# Nanobody substitutions against a TfoX N-terminal domain-containing protein

The starting design is a nanobody (VHH) modelled against a bacterial TfoX N-terminal domain-containing protein.

Target sequence: MKRRKGCTEQKMFGGVCFMINGNMCVGPWKGSLIVRLAKEDHEKTQSLPHAKPMDITGRVMKGWARIEPAGISDDDDLKTWIDRAAKHARSLPAK

Starting design: QVQLVEYGGGSVQAGGYLRLSCVASGSVDGILIEGWYRQAPGKERELVASIDSDGDTEYADSVKGRFTISRDNAKNTVYLQMNSLKPEDTAVYYCAALMLGENWKLYWGQGTQVTVSS

Predicted structure:
Amino acid sequence: MKRRKGCTEQKMFGGVCFMINGNMCVGPWKGSLIVRLAKEDHEKTQSLPHAKPMDITGRVMKGWARIEPAGISDDDDLKTWIDRAAKHARSLPAK
Amino acid sequence: QVQLVEYGGGSVQAGGYLRLSCVASGSVDGILIEGWYRQAPGKERELVASIDSDGDTEYADSVKGRFTISRDNAKNTVYLQMNSLKPEDTAVYYCAALMLGENWKLYWGQGTQVTVSS
Repeated sequence: MKRRKGCTEQKMFGGVCFMINGNMCVGPWKGSLIVRLAKEDHEKTQSLPHAKPMDITGRVMKGWARIEPAGISDDDDLKTWIDRAAKHARSLPAK
Repeated sequence: QVQLVEYGGGSVQAGGYLRLSCVASGSVDGILIEGWYRQAPGKERELVASIDSDGDTEYADSVKGRFTISRDNAKNTVYLQMNSLKPEDTAVYYCAALMLGENWKLYWGQGTQVTVSS
């Protein structure tokens, strides 16, 4: 993730998560990319190629998505996902 | 690492009420979502209620209108208010937290027994 205004790196549990104004933006997970997007866009996001739900709790976490490696292997596709998540994170109250 | 400790389990008559507490300590800033799960004898553990970092809640259909999850961030404590209890609510209740991290892992409390007599 390129350095952007308000963006920081934070090491968590053996990985690096990228935060914007204290809100999680993107993070890696076993070759996939975890992104945080608007809850109201959840169904739209899940209709996009290679986007899978985060449901580790036993229920779907609305707004969160796991982007499979095939969806981020192209640098332009990776950048698109990161830009979407950054836009959402900047819209949240600073923490 | 986060540590979760449940309080408030016990025995009550049908129609009664209980309030469970889950106190979190340690790396609490990494918690994404917290929840209450339960496991009745001979059954699989099921999610009862959850609350995310925005305060949004979700409930299993079997408890909607009877159970309420809430959070006090100053005390790092999540509550489950259980009203209109039924014998089928009898189970061990577990607090859990989903933590940020490379492996995206649920952390569990020790569990507290809830027994509802008819």

All structures and binding effects here are computed rather than measured. Numbering is sequential along each chain, not by an antibody scheme.

The binder's CDR2 is acidic: Asp52, Asp54 and Asp56 form salt bridges with target Lys39, and Asp54 also pairs with target Arg36. In CDR3, Leu98 rests on target Ile56 and Met61, Leu100 on target Met12 and Met24, and Trp104 on the target's hydrophobic Met24, Trp29, Ile34, Met54 and Trp64. Binder Leu32 meets target Trp64, while binder Ile33 and Tyr37 meet target Thr57.

## 1. S53D/D56Q/Y59E/N103Y

According to the model, S53D/D56Q/Y59E/N103Y likely has little effect on binding. Binder Asp53 gains salt bridges with target Arg36 and Lys95, and binder Tyr103 reaches target Phe13. However, binder position 56 trades its salt bridge to target Lys39 for a hydrogen bond and packing, and position 59 loses its backbone hydrogen bond to target Arg59. Gains and losses may cancel. The starting design remains the running best.

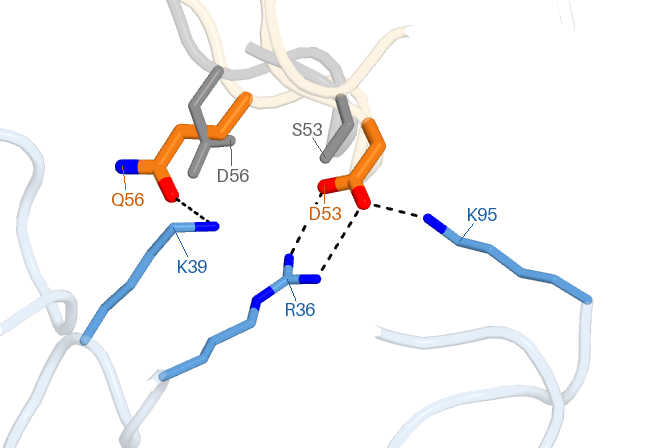
S53D and D56Q, with old side chains gray, new ones orange, and target Arg36, Lys39 and Lys95 blue. In every panel, a dashed line is a polar contact in that particular model; only those that persist from model to model count as bonds in the text.

## 2. D52S/L98F/N103S/W104Y

The D52S/L98F/N103S/W104Y variant's predicted affinity falls sharply. It removes the charge that binder Asp52 offers target Lys39 and reshapes two hydrophobic CDR3 contacts, Leu98 and Trp104. The model cannot place the variant reliably, so the cause is unresolved, and nothing carries forward.

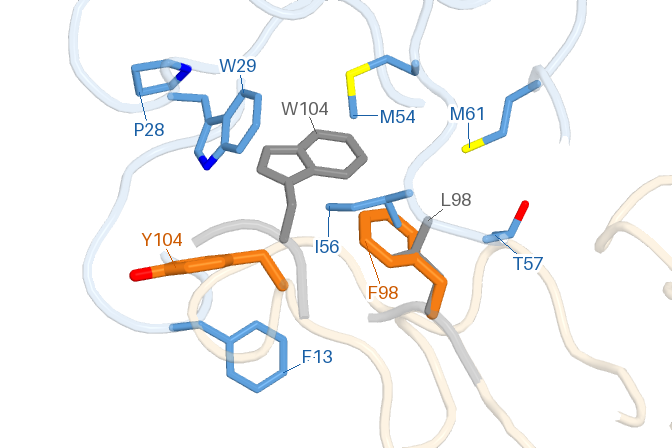
W104Y and L98F, laid onto the earlier pose, near target Trp29, Ile56 and Met61.

## 3. I33F/L98R/E102K

The I33F/L98R/E102K variant shows much poorer predicted binding and is dropped. Binder Leu98 lies against target Ile56 and Met61, a nonpolar surface where burying arginine's charge could be costly. That is only an inference, since the pose is uncertain and the other substitutions also alter contacting residues.

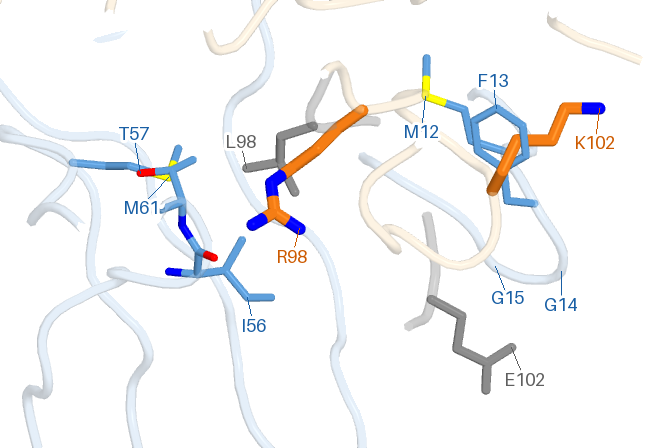
E102K and L98R, laid onto the earlier pose, near target Gly14, Ile56 and Met61.

## 4. W104I

The model suggests that W104I likely enhances binding. Like the tryptophan, binder Ile104 touches target Trp29 and Ile34. It gives up target Met24, Met54 and Trp64, but gains packing against target Gly27 and a main-chain hydrogen bond with target Pro28. The smaller side chain may let CDR3 lie closer to this strand. This variant becomes the running best.

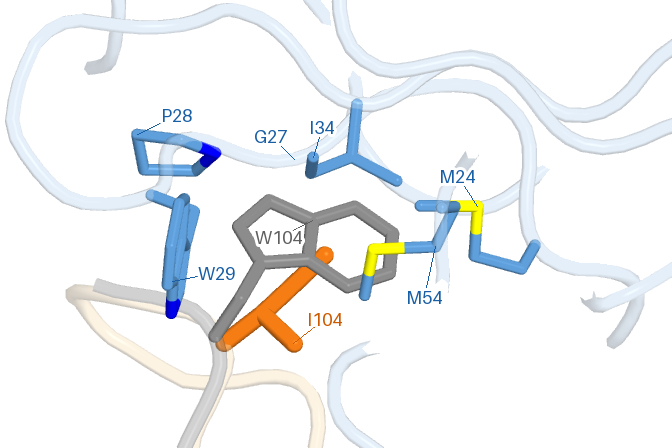
W104I, with the old binder laid onto the new pose, near target Gly27, Pro28, Trp29 and Ile34.

## 5. I33R/L100V/E102R

Computed affinity drops steeply for I33R/L100V/E102R, and the running best stands. Before the change, binder Ile33 contacts target Met61, and binder Leu100 contacts target Phe18 and Met19. Charging one and shortening the other could spoil that hydrophobic packing, but there is no dependable structure to check.

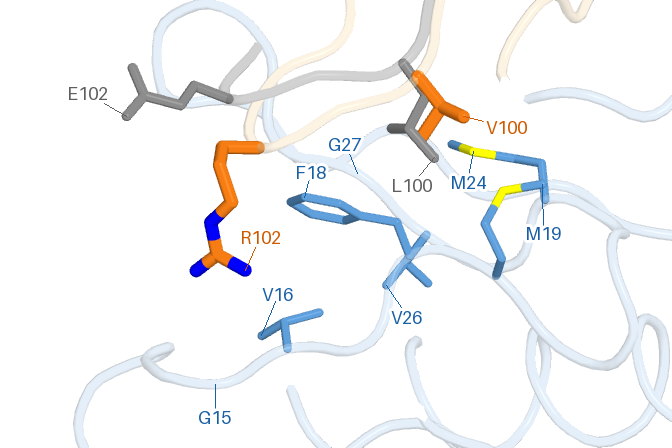
L100V and E102R near target Val16, Phe18, Met19 and Met24.

## 6. D52S/L98D/G101Y

The D52S/L98D/G101Y variant shows far weaker modelled binding and is set aside, its placement unclear. The binder loses an acid facing target Lys39, puts a charge where leucine meets target Ile56 and Met61, and replaces a flexible glycine with a bulky ring. Any of these could contribute.

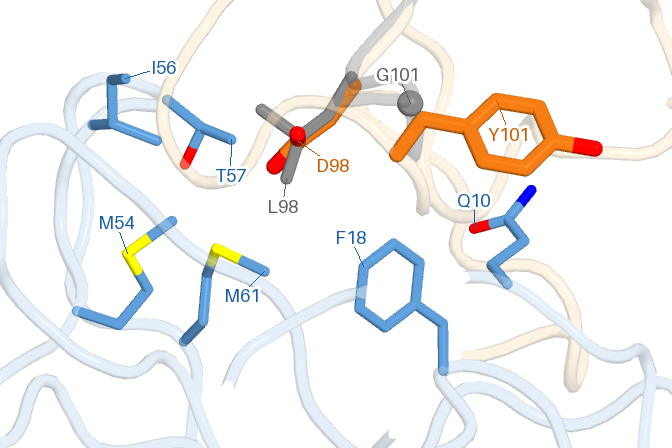
L98D and G101Y, laid onto the earlier pose, near target Phe18, Ile56 and Met61.

## 7. L32Y/E102R/N103Y

By the model's account, L32Y/E102R/N103Y likely strengthens binding, and it becomes the running best. Binder Tyr32 keeps leucine's contact with target Trp64, adds a hydrogen bond to it, and exchanges target Met24 for Met61. Binder positions 102 and 103, previously marginal, both settle against target Val16. The arginine forms a main-chain hydrogen bond with target Cys17, and the neighbouring tyrosine touches target Gly15.

The pose shifts, and the losses include binder Asp54's salt bridge to target Arg36. No single substitution can take the credit.

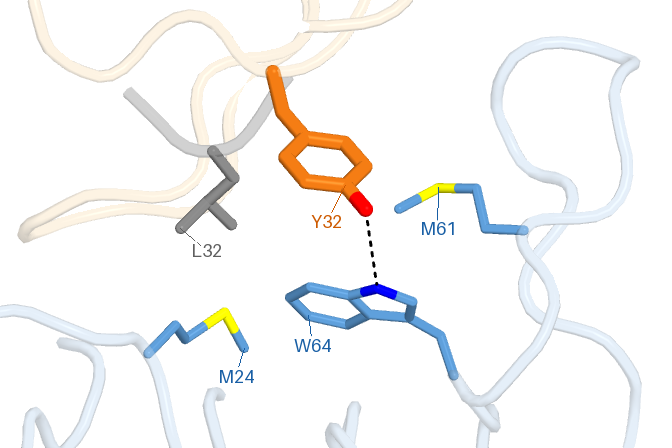
L32Y near target Met24, Met61 and Trp64.

## 8. I33E/T57I/L100F

The I33E/T57I/L100F variant's predicted affinity increases, making it the running best. Binder position 33 trades packing on target Met61 for a hydrogen bond to target Thr57 and a salt bridge with target Arg59. Binder Phe100 spans target Met24 and Trp64, where leucine reaches only the latter, and binder Ile57 makes no lasting contact. Charge pairing and broader packing may together outweigh a few contacts lost around target Gly58 and Arg59.

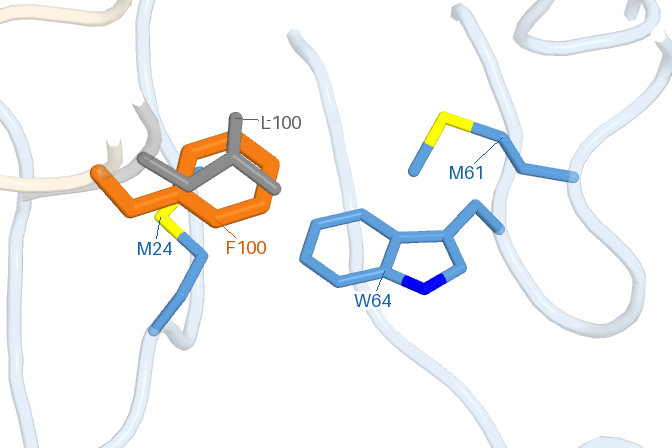
L100F near target Met24, Met61 and Trp64.

## 9. Y103D

The Y103D variant shows poorer predicted binding and is not kept. Binder Tyr103 rests on target Val16, whereas aspartate only grazes target Gly15 and Cys17. Binder Arg102 also loses its packing and its main-chain hydrogen bond, suggesting that the ring helps hold this stretch of CDR3 against the target loop.

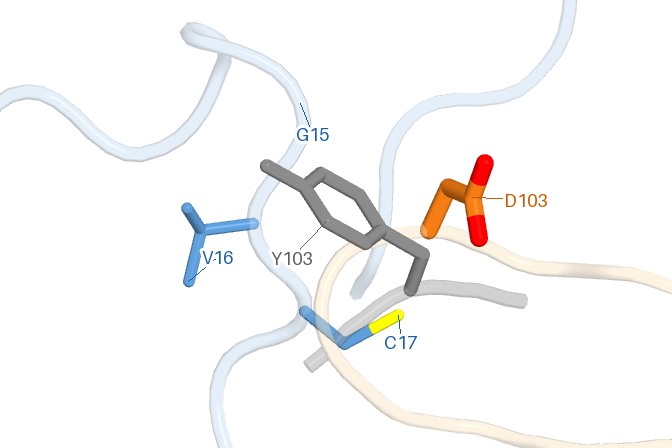
Y103D near target Gly15, Val16 and Cys17.

## 10. Y32N/D54G/F100P

The model indicates that Y32N/D54G/F100P likely diminishes binding greatly, so the running best holds. The binder loses two rings that contact target Trp64 and an acid paired with target Lys39, while proline may distort CDR3. Without a trustworthy pose, these explanations remain tentative.

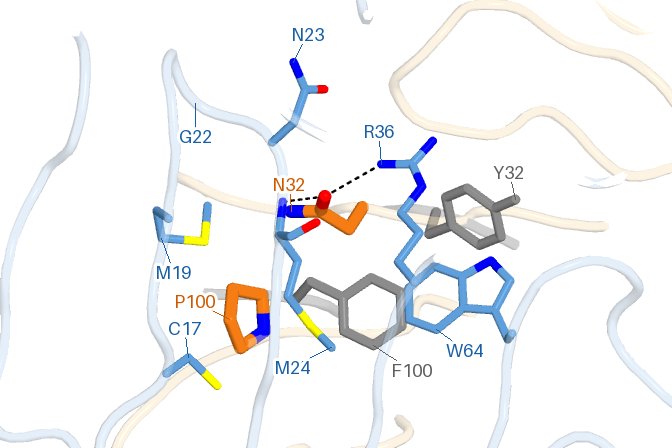
Y32N and F100P near target Met24, Arg36 and Trp64.

## 11. V28T/D54E/D56E/E58Y

Modelled affinity rises for V28T/D54E/D56E/E58Y, which becomes the running best. Binder Glu54 and Glu56 keep the aspartates' salt bridges with target Lys39 and add target Arg36 and Arg59, respectively, plausibly through glutamate's longer reach. Binder Tyr58 still lies against target Arg59 but loses the salt bridge, and binder Thr28 stays off the interface. Hydrogen bonds from binder Tyr32, Glu33 and Ser50 disappear. The gain belongs to the set as a whole.

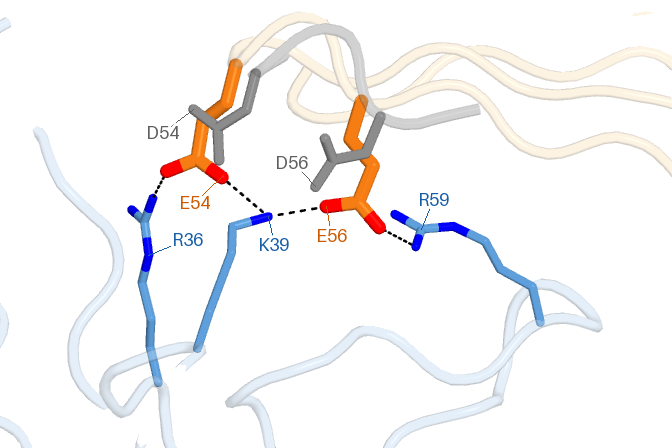
D54E and D56E near target Arg36, Lys39 and Arg59.

## 12. Y32W/Y58K/L98I

The Y32W/Y58K/L98I variant shows much worse computed binding and is discarded. No reliable pose emerges. Binder Lys58 could repel target Arg59, while a larger ring at binder position 32 or altered branching at 98 could disturb packing around target Met61.

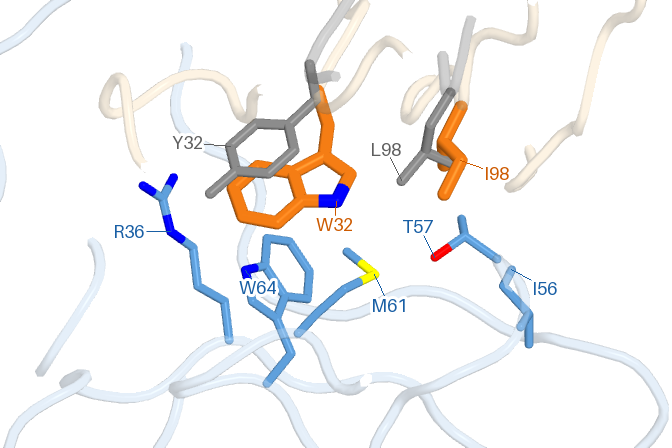
L98I and Y32W near target Thr57, Met61 and Trp64.

## 13. D52E

In the model, D52E likely leaves binding about the same. Binder Asp52 now pairs with target Arg59, and glutamate keeps that bridge while adding target Lys39. Binder Glu54 loses its own bridge to that lysine, so the acids may simply exchange roles. Binder Tyr32 regains its hydrogen bond, but the running best is unchanged.

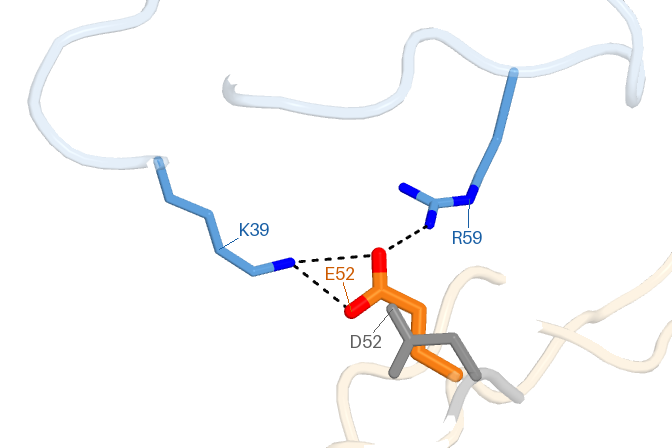
D52E near target Lys39 and Arg59.

## 14. D52S

The D52S variant's predicted affinity is roughly maintained. Binder Ser52 only brushes target Arg59, and the salt bridge is gone. That bridge seems dispensable here, perhaps because binder Glu33 and Glu56 pair with the same arginine. The running best keeps Asp52.

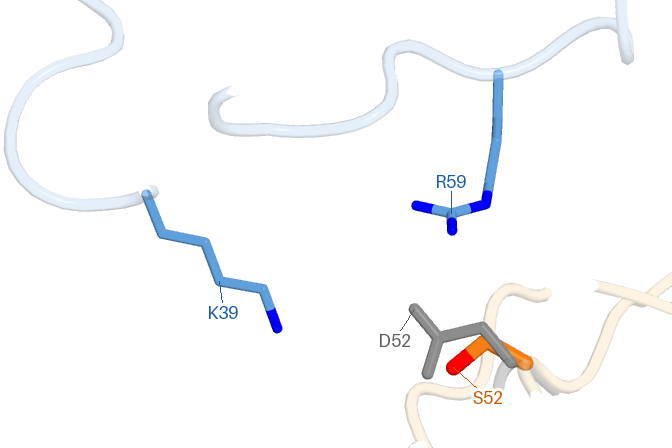
D52S near target Lys39 and Arg59.

## 15. I104F

The I104F variant shows far poorer predicted binding and is rejected. Binder Phe104 keeps isoleucine's contacts with target Cys17, Met24, Trp29 and Ile34, loses target Gly27, and adds target Met54 and Trp64. Polar contacts are also gained elsewhere, so the contacts do not explain so large a drop. The pattern resembles that of the original tryptophan, suggesting that an aromatic ring fits this site less comfortably.

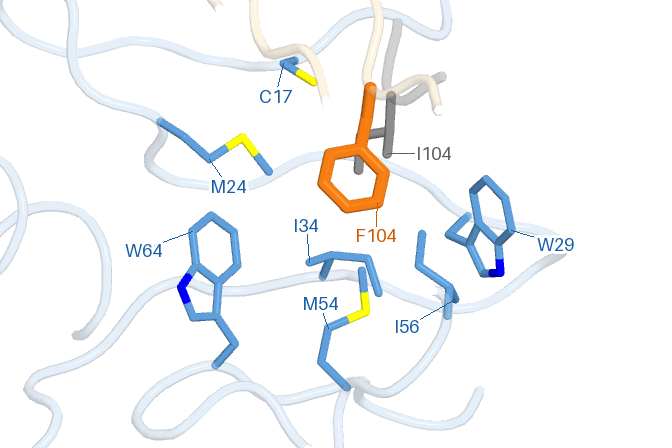
I104F near target Met24, Trp29, Ile34, Met54 and Trp64.

## 16. Y32M/E33L/E54D/Y58L

Judging from the model, Y32M/E33L/E54D/Y58L likely weakens binding, and the running best stays. Binder Met32, Asp54 and Leu58 retain their predecessors' partners, but binder Leu33 offers only packing in place of a salt bridge to target Arg59. Binder Glu56 also loses its bridge to that arginine, and framework Tyr37 and Leu47 lose some packing. These losses may outweigh new polar contacts from binder Ser50 and Asp52.

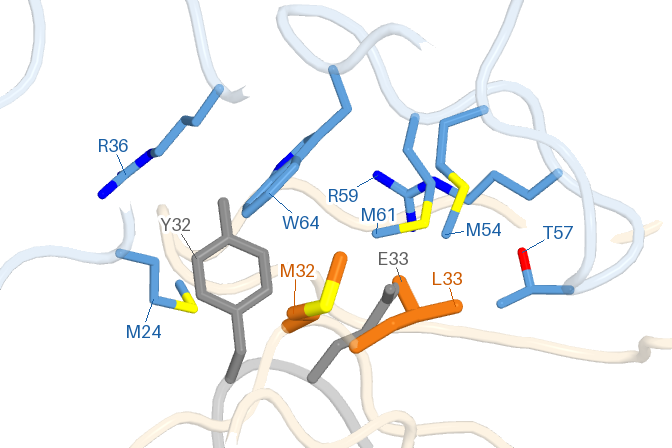
Y32M and E33L near target Thr57, Arg59, Met61 and Trp64.

## What the target wants from a binder

Variant 11 is the overall best, with a confidently modelled interface and far better predicted binding than the start. It carries V28T/L32Y/I33E/D54E/D56E/T57I/E58Y/L100F/E102R/N103Y/W104I.

Final design: QVQLVEYGGGSVQAGGYLRLSCVASGSTDGIYEEGWYRQAPGKERELVASIDSEGEIYYADSVKGRFTISRDNAKNTVYLQMNSLKPEDTAVYYCAALMFGRYIKLYWGQGTQVTVSS

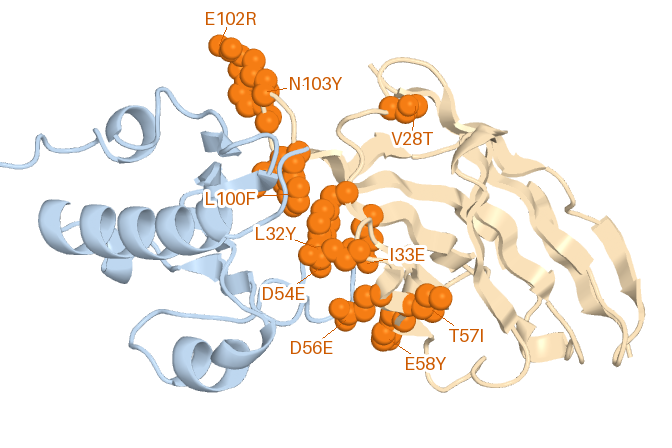
The final complex, with the target pale blue, the binder pale orange, and side chains that differ from the start as orange spheres.

The clearest predictions come from single substitutions in CDR3. They favor compact, aliphatic isoleucine at binder position 104, against the target strands bearing Met24, Gly27, Trp29 and Ile34. At binder position 103 they favor tyrosine over aspartate, apparently supporting binder Arg102's main-chain bond to target Cys17.

Combined substitutions give less direct support to binder Tyr32 and Phe100 around target Trp64. They also favor binder glutamates at 33, 54 and 56 facing the target's basic Arg36, Lys39 and Arg59. With those acids present, binder position 52 tolerates glutamate or serine. Binder Tyr37, Leu47, Tyr58 and Leu98 complete the packing along the target loop from Thr57 to Met61.

The predictions argue against aromatic bulk at binder position 104, stripping the rings from 32 and 100, and reducing the negative charge around target Arg59 too far. They also favor keeping binder Leu98: every variant replacing it fares far worse, although none changes it alone.